User: An arginine juts from a helix of the bacterial growth inhibitor PemK, at the edge of a largely hydrophobic site. I want to understand how a 68-residue minibinder fits this surface.

The target is: MPLPEPEVGLVISYAYLWRHEAEAGQEEGVKNRPCVIILSIQDQDGIKTVTVAPVTHTPPQDPETALEIPPRVKNHLGLDMERSWIVLNDLNVFAWPGFDLRPVPGAQGRYDYGFLPPALFSRAVKQLLTLRQKKRTKIQVRDQE

The starting binder is: GREELKELLKKYFAGQMKGQREVAKAFGDEEALSEDEVLNLNAETFLSQFIEEGLEEGEEIVEIIKNQ

Predicted complex (target, then binder):
Amino acid sequence: MPLPEPEVGLVISYAYLWRHEAEAGQEEGVKNRPCVIILSIQDQDGIKTVTVAPVTHTPPQDPETALEIPPRVKNHLGLDMERSWIVLNDLNVFAWPGFDLRPVPGAQGRYDYGFLPPALFSRAVKQLLTLRQKKRTKIQVRDQE
Amino acid sequence: GREELKELLKKYFAGQMKGQREVAKAFGDEEALSEDEVLNLNAETFLSQFIEEGLEEGEEIVEIIKNQ
């Protein structure tokens, strides 16, 4: 199956690298996780630079830093039914498709879970923008070769 | 200026709304922001991350959008 077009709101399966992992010298994420595409911008060479926010089962210590995914949305995307949050203060940026895009577990040849509903995506972007204004976001640039 | 660039970015992101429109039809249960509000937020996020934070790719991407 061909790779999906990296449009905003798309949830992909990605080997996400956290800031703390990068600071410890890790070059690859420890495990694959769902990640939401927040931005997708194409340059003059046709290369799309993508910004993603990771999904975790770890509840945030500060509720401003993450947005919980409601059960209806989790079911719609085919995610598990354990509580999940979109983390908005730790982001990865990479050139699409990069080296860390991974197949969805159990879905041969598929790399995305589908799109976040617009209301939830908009809420995530609003919360991200607030964190940006407070200078509480961290960004890791991946695939620097 | 900033407002002019914001409008160009909104047009650029409008070309990326197909997936979200389809999810809105299928999901059907939300008080979603209007498409214009979503585009405005996407443009503001880009300005914040790539222009105001000074990522080197931002200026190049702006030129590409202007020439489309």
């Amino acid at each position: 199956m061909p790779l999906p077009e990296p449009e905003v709101g798309l949830v992909i399966s990605y080997a996400y690298l956290w800031r703390h992992e990068a600071e410890a010298g890790q070059e690859e994420g420890v495990k694959n996780r769902p990640c939401v595409i927040i931005l997708s911008i194409q340059d003059q060479d046709g290369i799309k630079t993508v910004t993603v926010a990771p999904v975790t089962h770890t509840p945030p210590q500060d509720p401003e830093t993450a947005l919980e995914i409601p059960p209806r949305v989790k079911n719609h995307l085919g995610l598990d039914m354990e509580r999940s949050w979109i983390v908005l203060n730790d982001l990865n940026v990479f050139a699409w498709p990069g080296f860390d895009l991974r197949p969805v577990p159990g879905a041969q040849g598929r790399y995305d879970y589908g799109f976040l509903p617009p209301a939830l995506f908009s809420r995530a972007v609003k919360q991200l923008l607030t964190l940006r204004q407070k200078k509480r976001t961290k960004i890791q640039v991946r695939d620097q070769e | 200026g900033r407002e002019e660039l914001k409008e160009l970015l909104k047009k650029y992101f409008a070309g990326q709304m197909k997936g979200q429109r389809e999810v809105a039809k299928a999901f059907g249960d939300e008080e979603a922001l209007s498409e214009d509000e979503v585009l405005n937020l996407n443009a503001e996020t880009f300005l914040s991350q790539f222009i105001e934070e000074g990522l080197e790719e931002g200026e190049e991407i702006v030129e590409i959008i202007k020439n489309q």

Advisor: That is the target's Arg132, which forms a salt bridge with binder Glu53. All structures here are modelled, and each verdict on binding is computed from them rather than measured.

User: What does the binder substitution Lys18→Arg do?

Advisor: It is predicted to be neutral. Lysine only grazes target Glu7, whereas arginine forms a salt bridge with it, perhaps too exposed to water to add much. The starting design remains the running best.

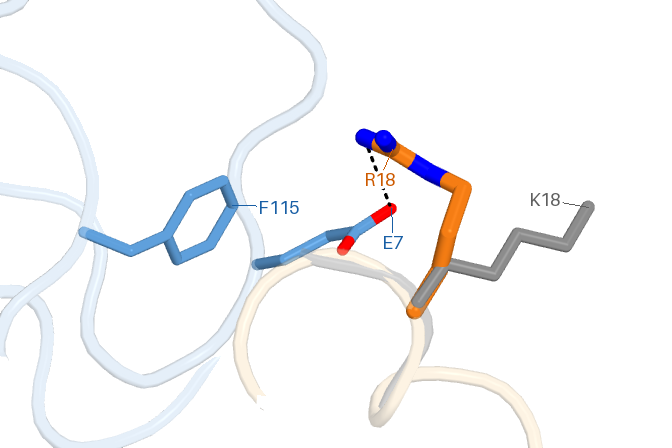
Lys18→Arg near target Glu7 and Phe115, with the old side chain gray, the new one orange and target residues blue. Only one of the repeated predictions is pictured each time, with dashes for its possible hydrogen bonds; the description keeps to bonds found in a majority of the models.

User: And Gln16→His with Glu60→Leu?

Advisor: The pair is expected to reduce affinity and is dropped. Binder Gln16 hydrogen-bonds to the backbone of target Ser40, while Glu60 has no steady partner. Histidine may miss that bond, but the variant cannot be placed reliably.

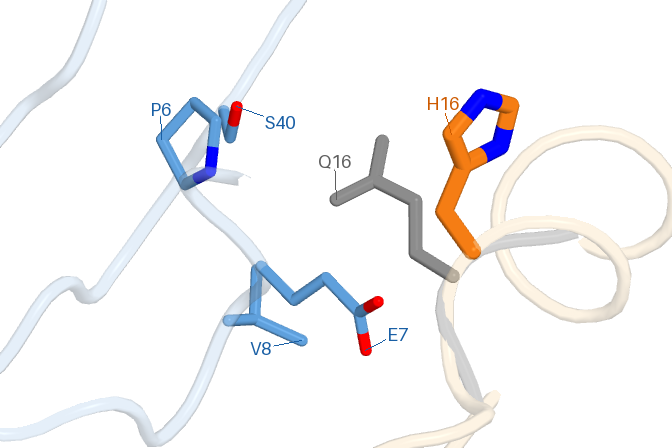
Gln16→His beside target Glu7, Val8 and Ser40.

User: How about Gly19→Tyr with Ala32→Gly?

Advisor: This trial comes out behind in the prediction. In the running best, the backbone of Gly19 bonds to target Glu7, and Ala32 rests on target Ala119. Crowding or a looser loop could be responsible, though the new geometry is uncertain.

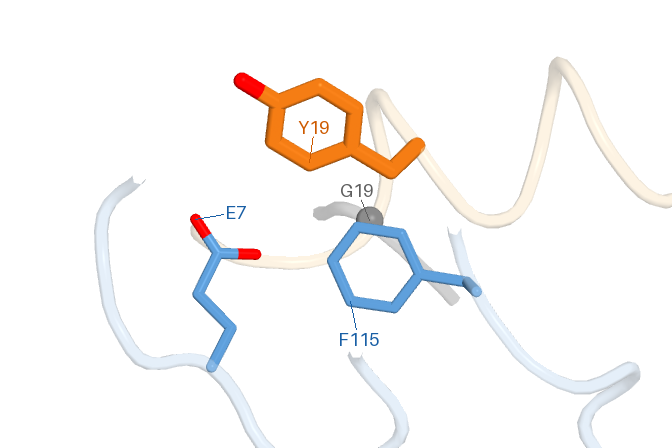
Gly19→Tyr near target Glu7 and Phe115.

User: What happens with Val23→Phe and Phe46→Trp?

Advisor: Together they are predicted to be deleterious. Binder Val23 sits against target Phe115 and Pro117, and binder Phe46 against target Ile41. Both replacements are larger and might not fit, but no dependable model shows this.

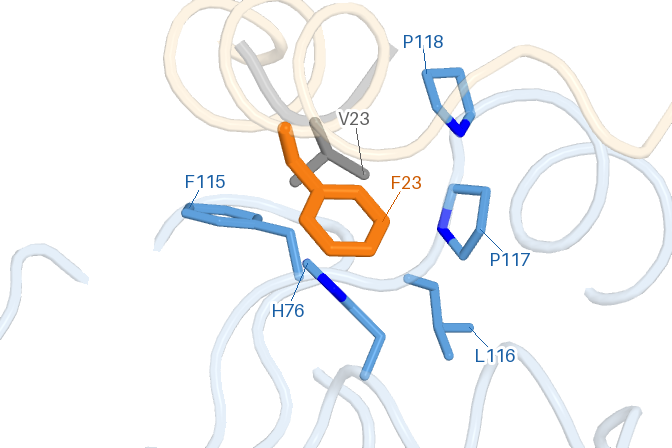
Val23→Phe among target His76, Phe115 and Pro117.

User: And Phe13→Tyr with Leu41→Ser?

Advisor: Affinity is expected to fall. Binder Phe13 covers target Leu39 and Ile41, and binder Leu41 meets target Val125 and Lys126. Hydroxyl groups plausibly suit these mostly nonpolar contacts poorly, although their placement is unresolved.

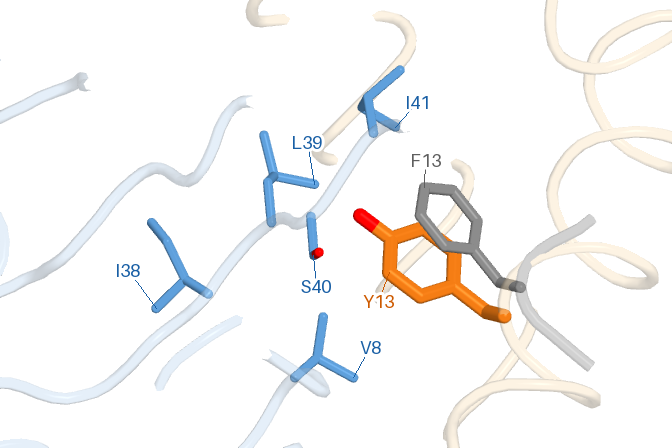
Phe13→Tyr beside target Val8, Leu39 and Ile41.

User: What about Gln20→Tyr with Ser48→Gln?

Advisor: The variant falls behind in the prediction. Binder Gln20 bonds to the backbone of target Val8 and touches Phe121, while binder Ser48 bonds to target Arg132. Either bond may be lost, but the new arrangement is too uncertain to tell.

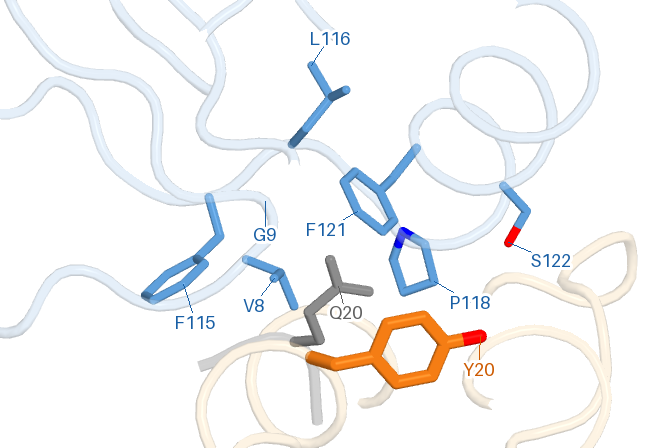
Gln20→Tyr near target Val8, Pro118 and Phe121.

User: How does Ile61→Trp fare?

Advisor: It is predicted to be neutral and is not kept. Tryptophan retains isoleucine's contact with target Ile41 and also reaches Asp43, suggesting room for bulk but little reward for it.

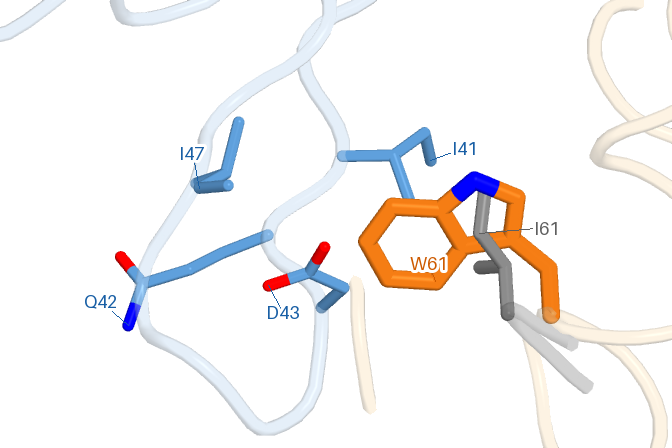
Ile61→Trp beside target Ile41 and Asp43.

User: And Phe46→Asp with Ile61→Leu?

Advisor: This combination is expected to reduce affinity, so the starting design still stands. Both original residues lean on target Ile41. The variant has no trustworthy placement, but a charge against that nonpolar side chain is a plausible cost.

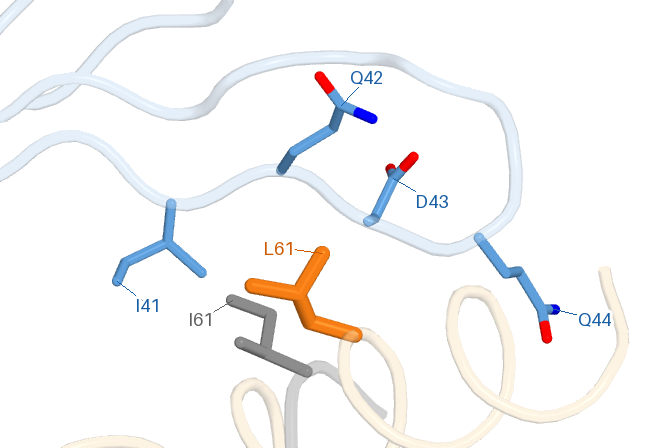
Ile61→Leu, laid onto the earlier design's pose, near target Ile41 and Asp43.

User: What does Ile64→Tyr do?

Advisor: It comes out ahead in the prediction and becomes the running best. Isoleucine touches target Asp43 and Gln44; tyrosine keeps both and adds packing and a hydrogen bond with Gln42. A ring with a polar tip seems suited to this polar stretch. Elsewhere, binder Glu37 gains a salt bridge to target Lys126, while binder Gly19 loses its backbone bond.

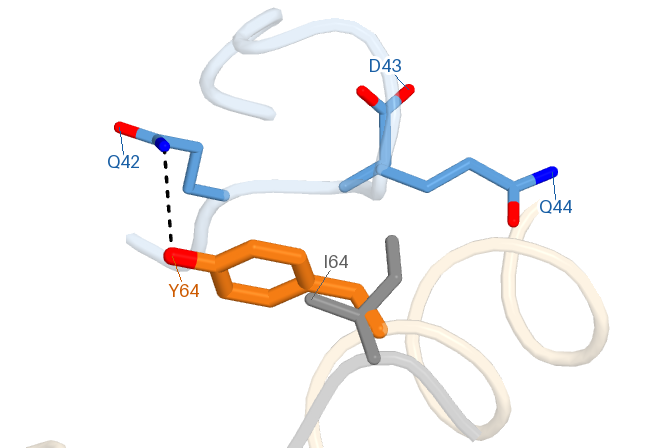
Ile64→Tyr against target Gln42, Asp43 and Gln44.

User: How about Leu9→Lys with Val23→Leu?

Advisor: The pair is predicted to be strongly deleterious and is discarded. Binder Leu9 only brushes target Ile41, while Val23 nestles among target His76, Phe115 and Pro117. Lysine might disturb the binder's own fold, or leucine might fit badly; without a reliable structure, the contacts cannot decide.

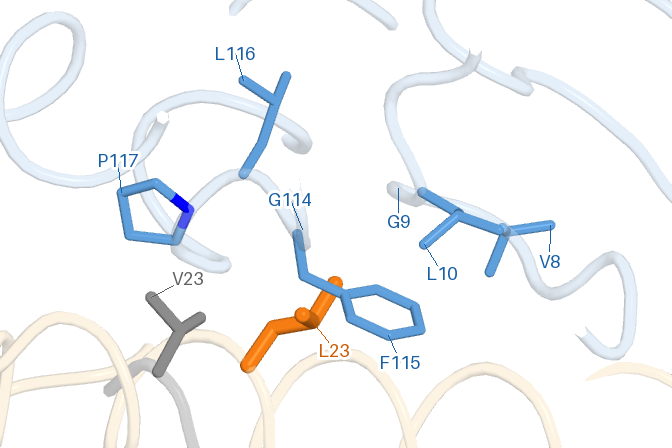
Val23→Leu, laid onto the earlier design's pose, near target Phe115 and Pro117.

User: And Gln49→Ile with Glu53→Asp?

Advisor: These are expected to enhance affinity greatly, and both carry forward. Binder Gln49 hydrogen-bonds to target Thr51, whereas isoleucine lies against target Arg132 and Ile139. Binder Glu53, which in the running best merely touches Arg132, gives way to an aspartate that forms a salt bridge with it. Arginine offers both a nonpolar stem and a charged tip, and the pair may satisfy both, though neither substitution is tested alone.

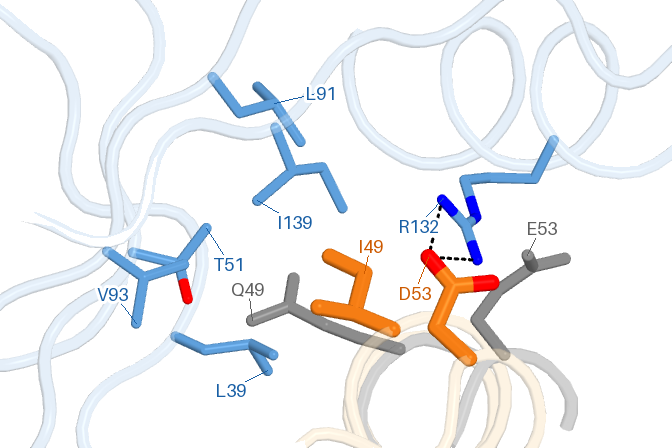
Gln49→Ile and Glu53→Asp with target Thr51, Arg132 and Ile139.

User: What happens with Ile61→His?

Advisor: It comes out behind in the prediction, so Ile61 stays. Isoleucine contacts target Ile41 and Asp43; histidine keeps Ile41 and bonds to target Thr49 and the Gln42 backbone. Those added bonds do not explain a loss. Since tryptophan is tolerated, partly burying a more polar ring may be the cost.

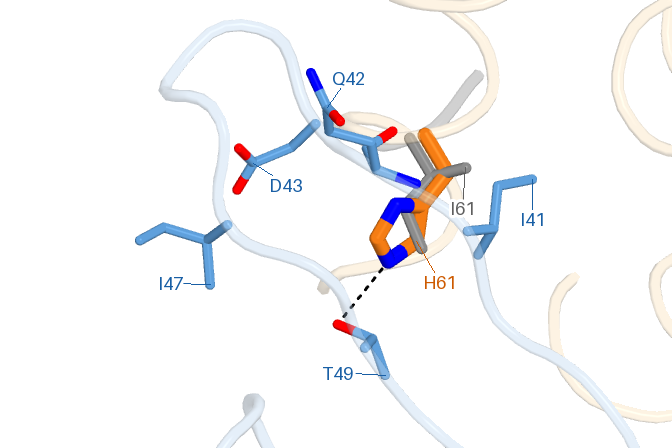
Ile61→His among target Ile41, Gln42 and Thr49.

User: And Gln16→Ser?

Advisor: A large drop in affinity is expected, and glutamine is retained. It lies along target Glu7 and Val8 and bonds to the backbones of Val8 and Ser40, while serine scarcely reaches the surface. Glutamine's length and amide both appear to matter, consistent with the earlier histidine variant at this position.

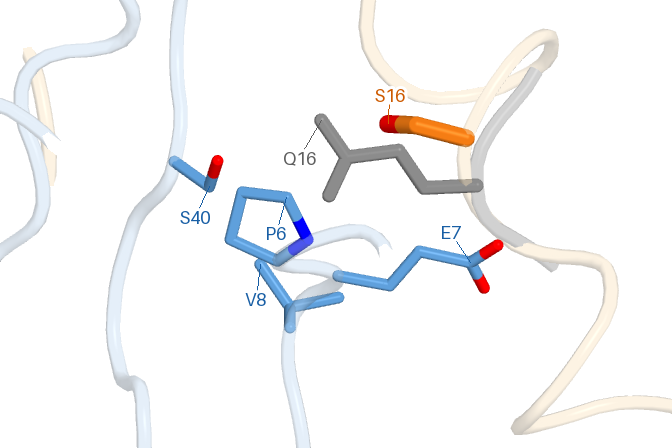
Gln16→Ser beside target Glu7, Val8 and Ser40.

User: What does Asn42→Leu do?

Advisor: It is predicted to be beneficial and joins the running best. Asparagine hardly engages target Val8, Leu39 and Phe121, whereas leucine settles against all three and Val125. It probably fills a hydrophobic hollow that a polar amide serves poorly.

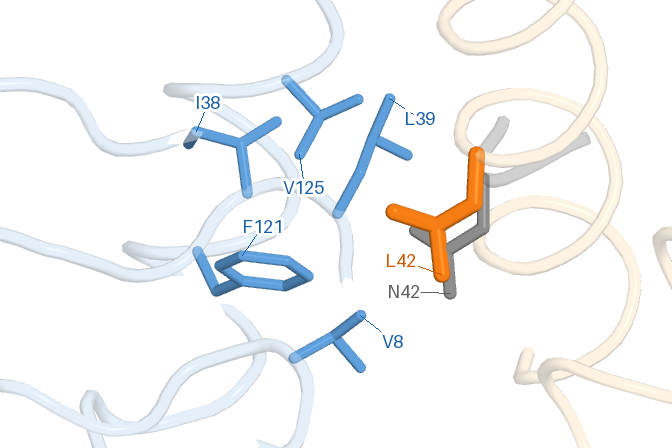
Asn42→Leu among target Val8, Leu39, Phe121 and Val125.

User: How does Glu60→Lys fare?

Advisor: The prediction is essentially unchanged, so Glu60 remains. Glutamate skims target Asp43 and Gln44; lysine makes a salt bridge with target Asp45 and a backbone bond with Gln44. Binder Gln20 and Tyr64 lose their bonds to target Val8 and Gln42, however, which may cancel the benefit.

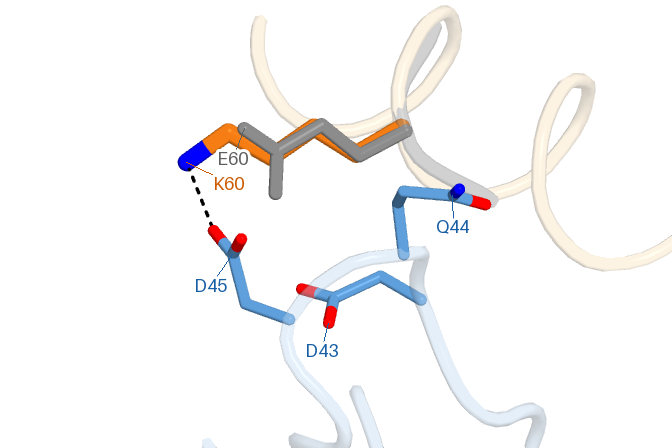
Glu60→Lys near target Asp43, Gln44 and Asp45.

User: And Gly28→Pro with Thr45→Ile?

Advisor: This trial is expected to enhance affinity, and both substitutions are kept. Threonine touches target Leu39 and Leu129, and isoleucine extends that to Ile38, Val125 and Leu128. Neither residue at binder position 28 makes steady contact, but proline may stiffen the loop, where Glu30 gains a salt bridge to target Arg72. Fuller hydrophobic packing, the loop change or both could contribute.

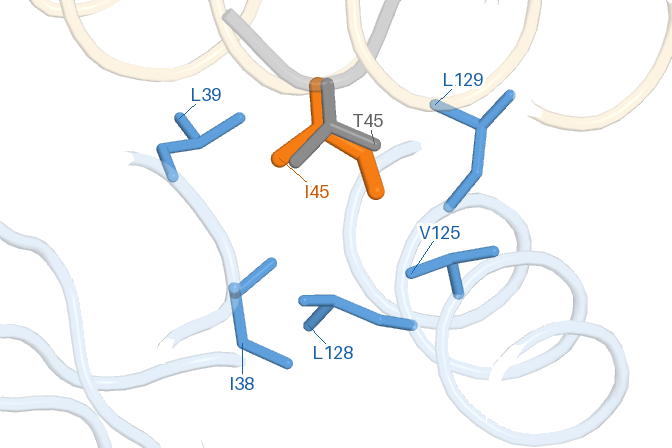
Thr45→Ile against target Ile38, Leu39, Val125, Leu128 and Leu129.

User: What about Gln20→Ile with Tyr64→Arg?

Advisor: They are predicted to be deleterious and are set aside. Isoleucine keeps contact with target Pro118 and Phe121 and adds packing at Val8 and Gly9, but lacks glutamine's bond to the Val8 backbone. Arginine retains target Asp43 and Gln44 but gives up Gln42. The missing hydrogen bonds may outweigh the extra packing.

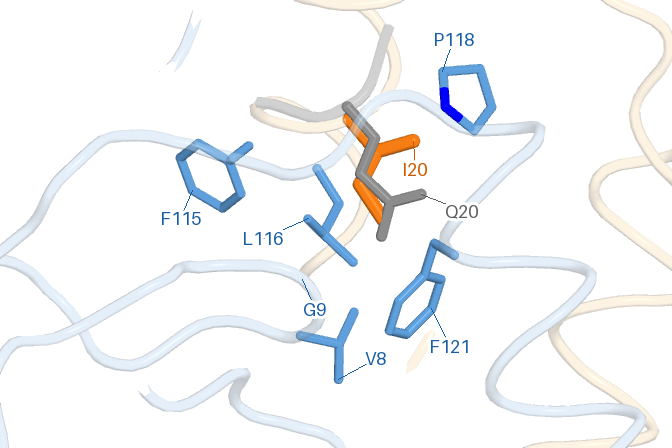
Gln20→Ile near target Val8, Gly9, Pro118 and Phe121.

User: And Val23→Ile with Leu33→Ala?

Advisor: The pair comes out level in the prediction, leaving the running best unchanged. Isoleucine adds target His76 and Leu116 to valine's contacts, while alanine loses leucine's hold on target Ser122. The effects may offset each other, or both may be small.

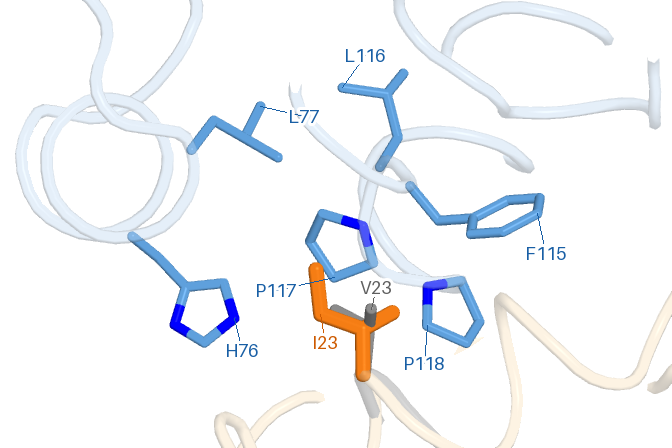
Val23→Ile among target His76, Phe115, Leu116 and Pro117.

User: Which design is best overall?

Advisor: The one carrying Gly28→Pro, Asn42→Leu, Thr45→Ile, Gln49→Ile, Glu53→Asp and Ile64→Tyr. It comes out far ahead of the start in the prediction, with a confidently modelled interface.

Its sequence is: GREELKELLKKYFAGQMKGQREVAKAFPDEEALSEDEVLNLLAEIFLSIFIEDGLEEGEEIVEYIKNQ

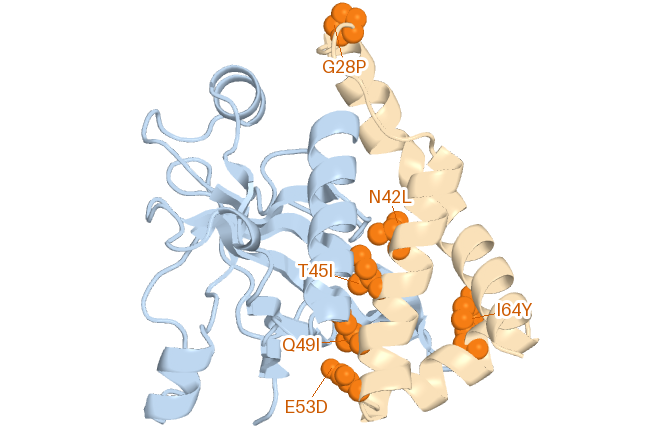
The whole final complex, with the target pale blue, the binder pale orange and side chains that differ from the start as orange spheres.

User: What does this target want from a binder?

Advisor: The predictions favor a hydrophobic center, with binder Leu42 and Ile45 against the target patch around Leu39 and Val125, and binder Phe13, Phe46 and Ile61 around target Ile41. At target Arg132, they favor a nonpolar residue at binder position 49 together with a short acid at 53. They also favor polar groups that reach their partners: binder Gln16, and probably Gln20, for the target's backbone, and binder Tyr64 for target Gln42.

They argue against shortening binder Gln16 or placing histidine at 61. Less certainly, since these come from paired substitutions, they disfavor leucine or phenylalanine at binder position 23 and polar residues at 41 or 46. New salt bridges from binder positions 18 and 60 bring no predicted gain.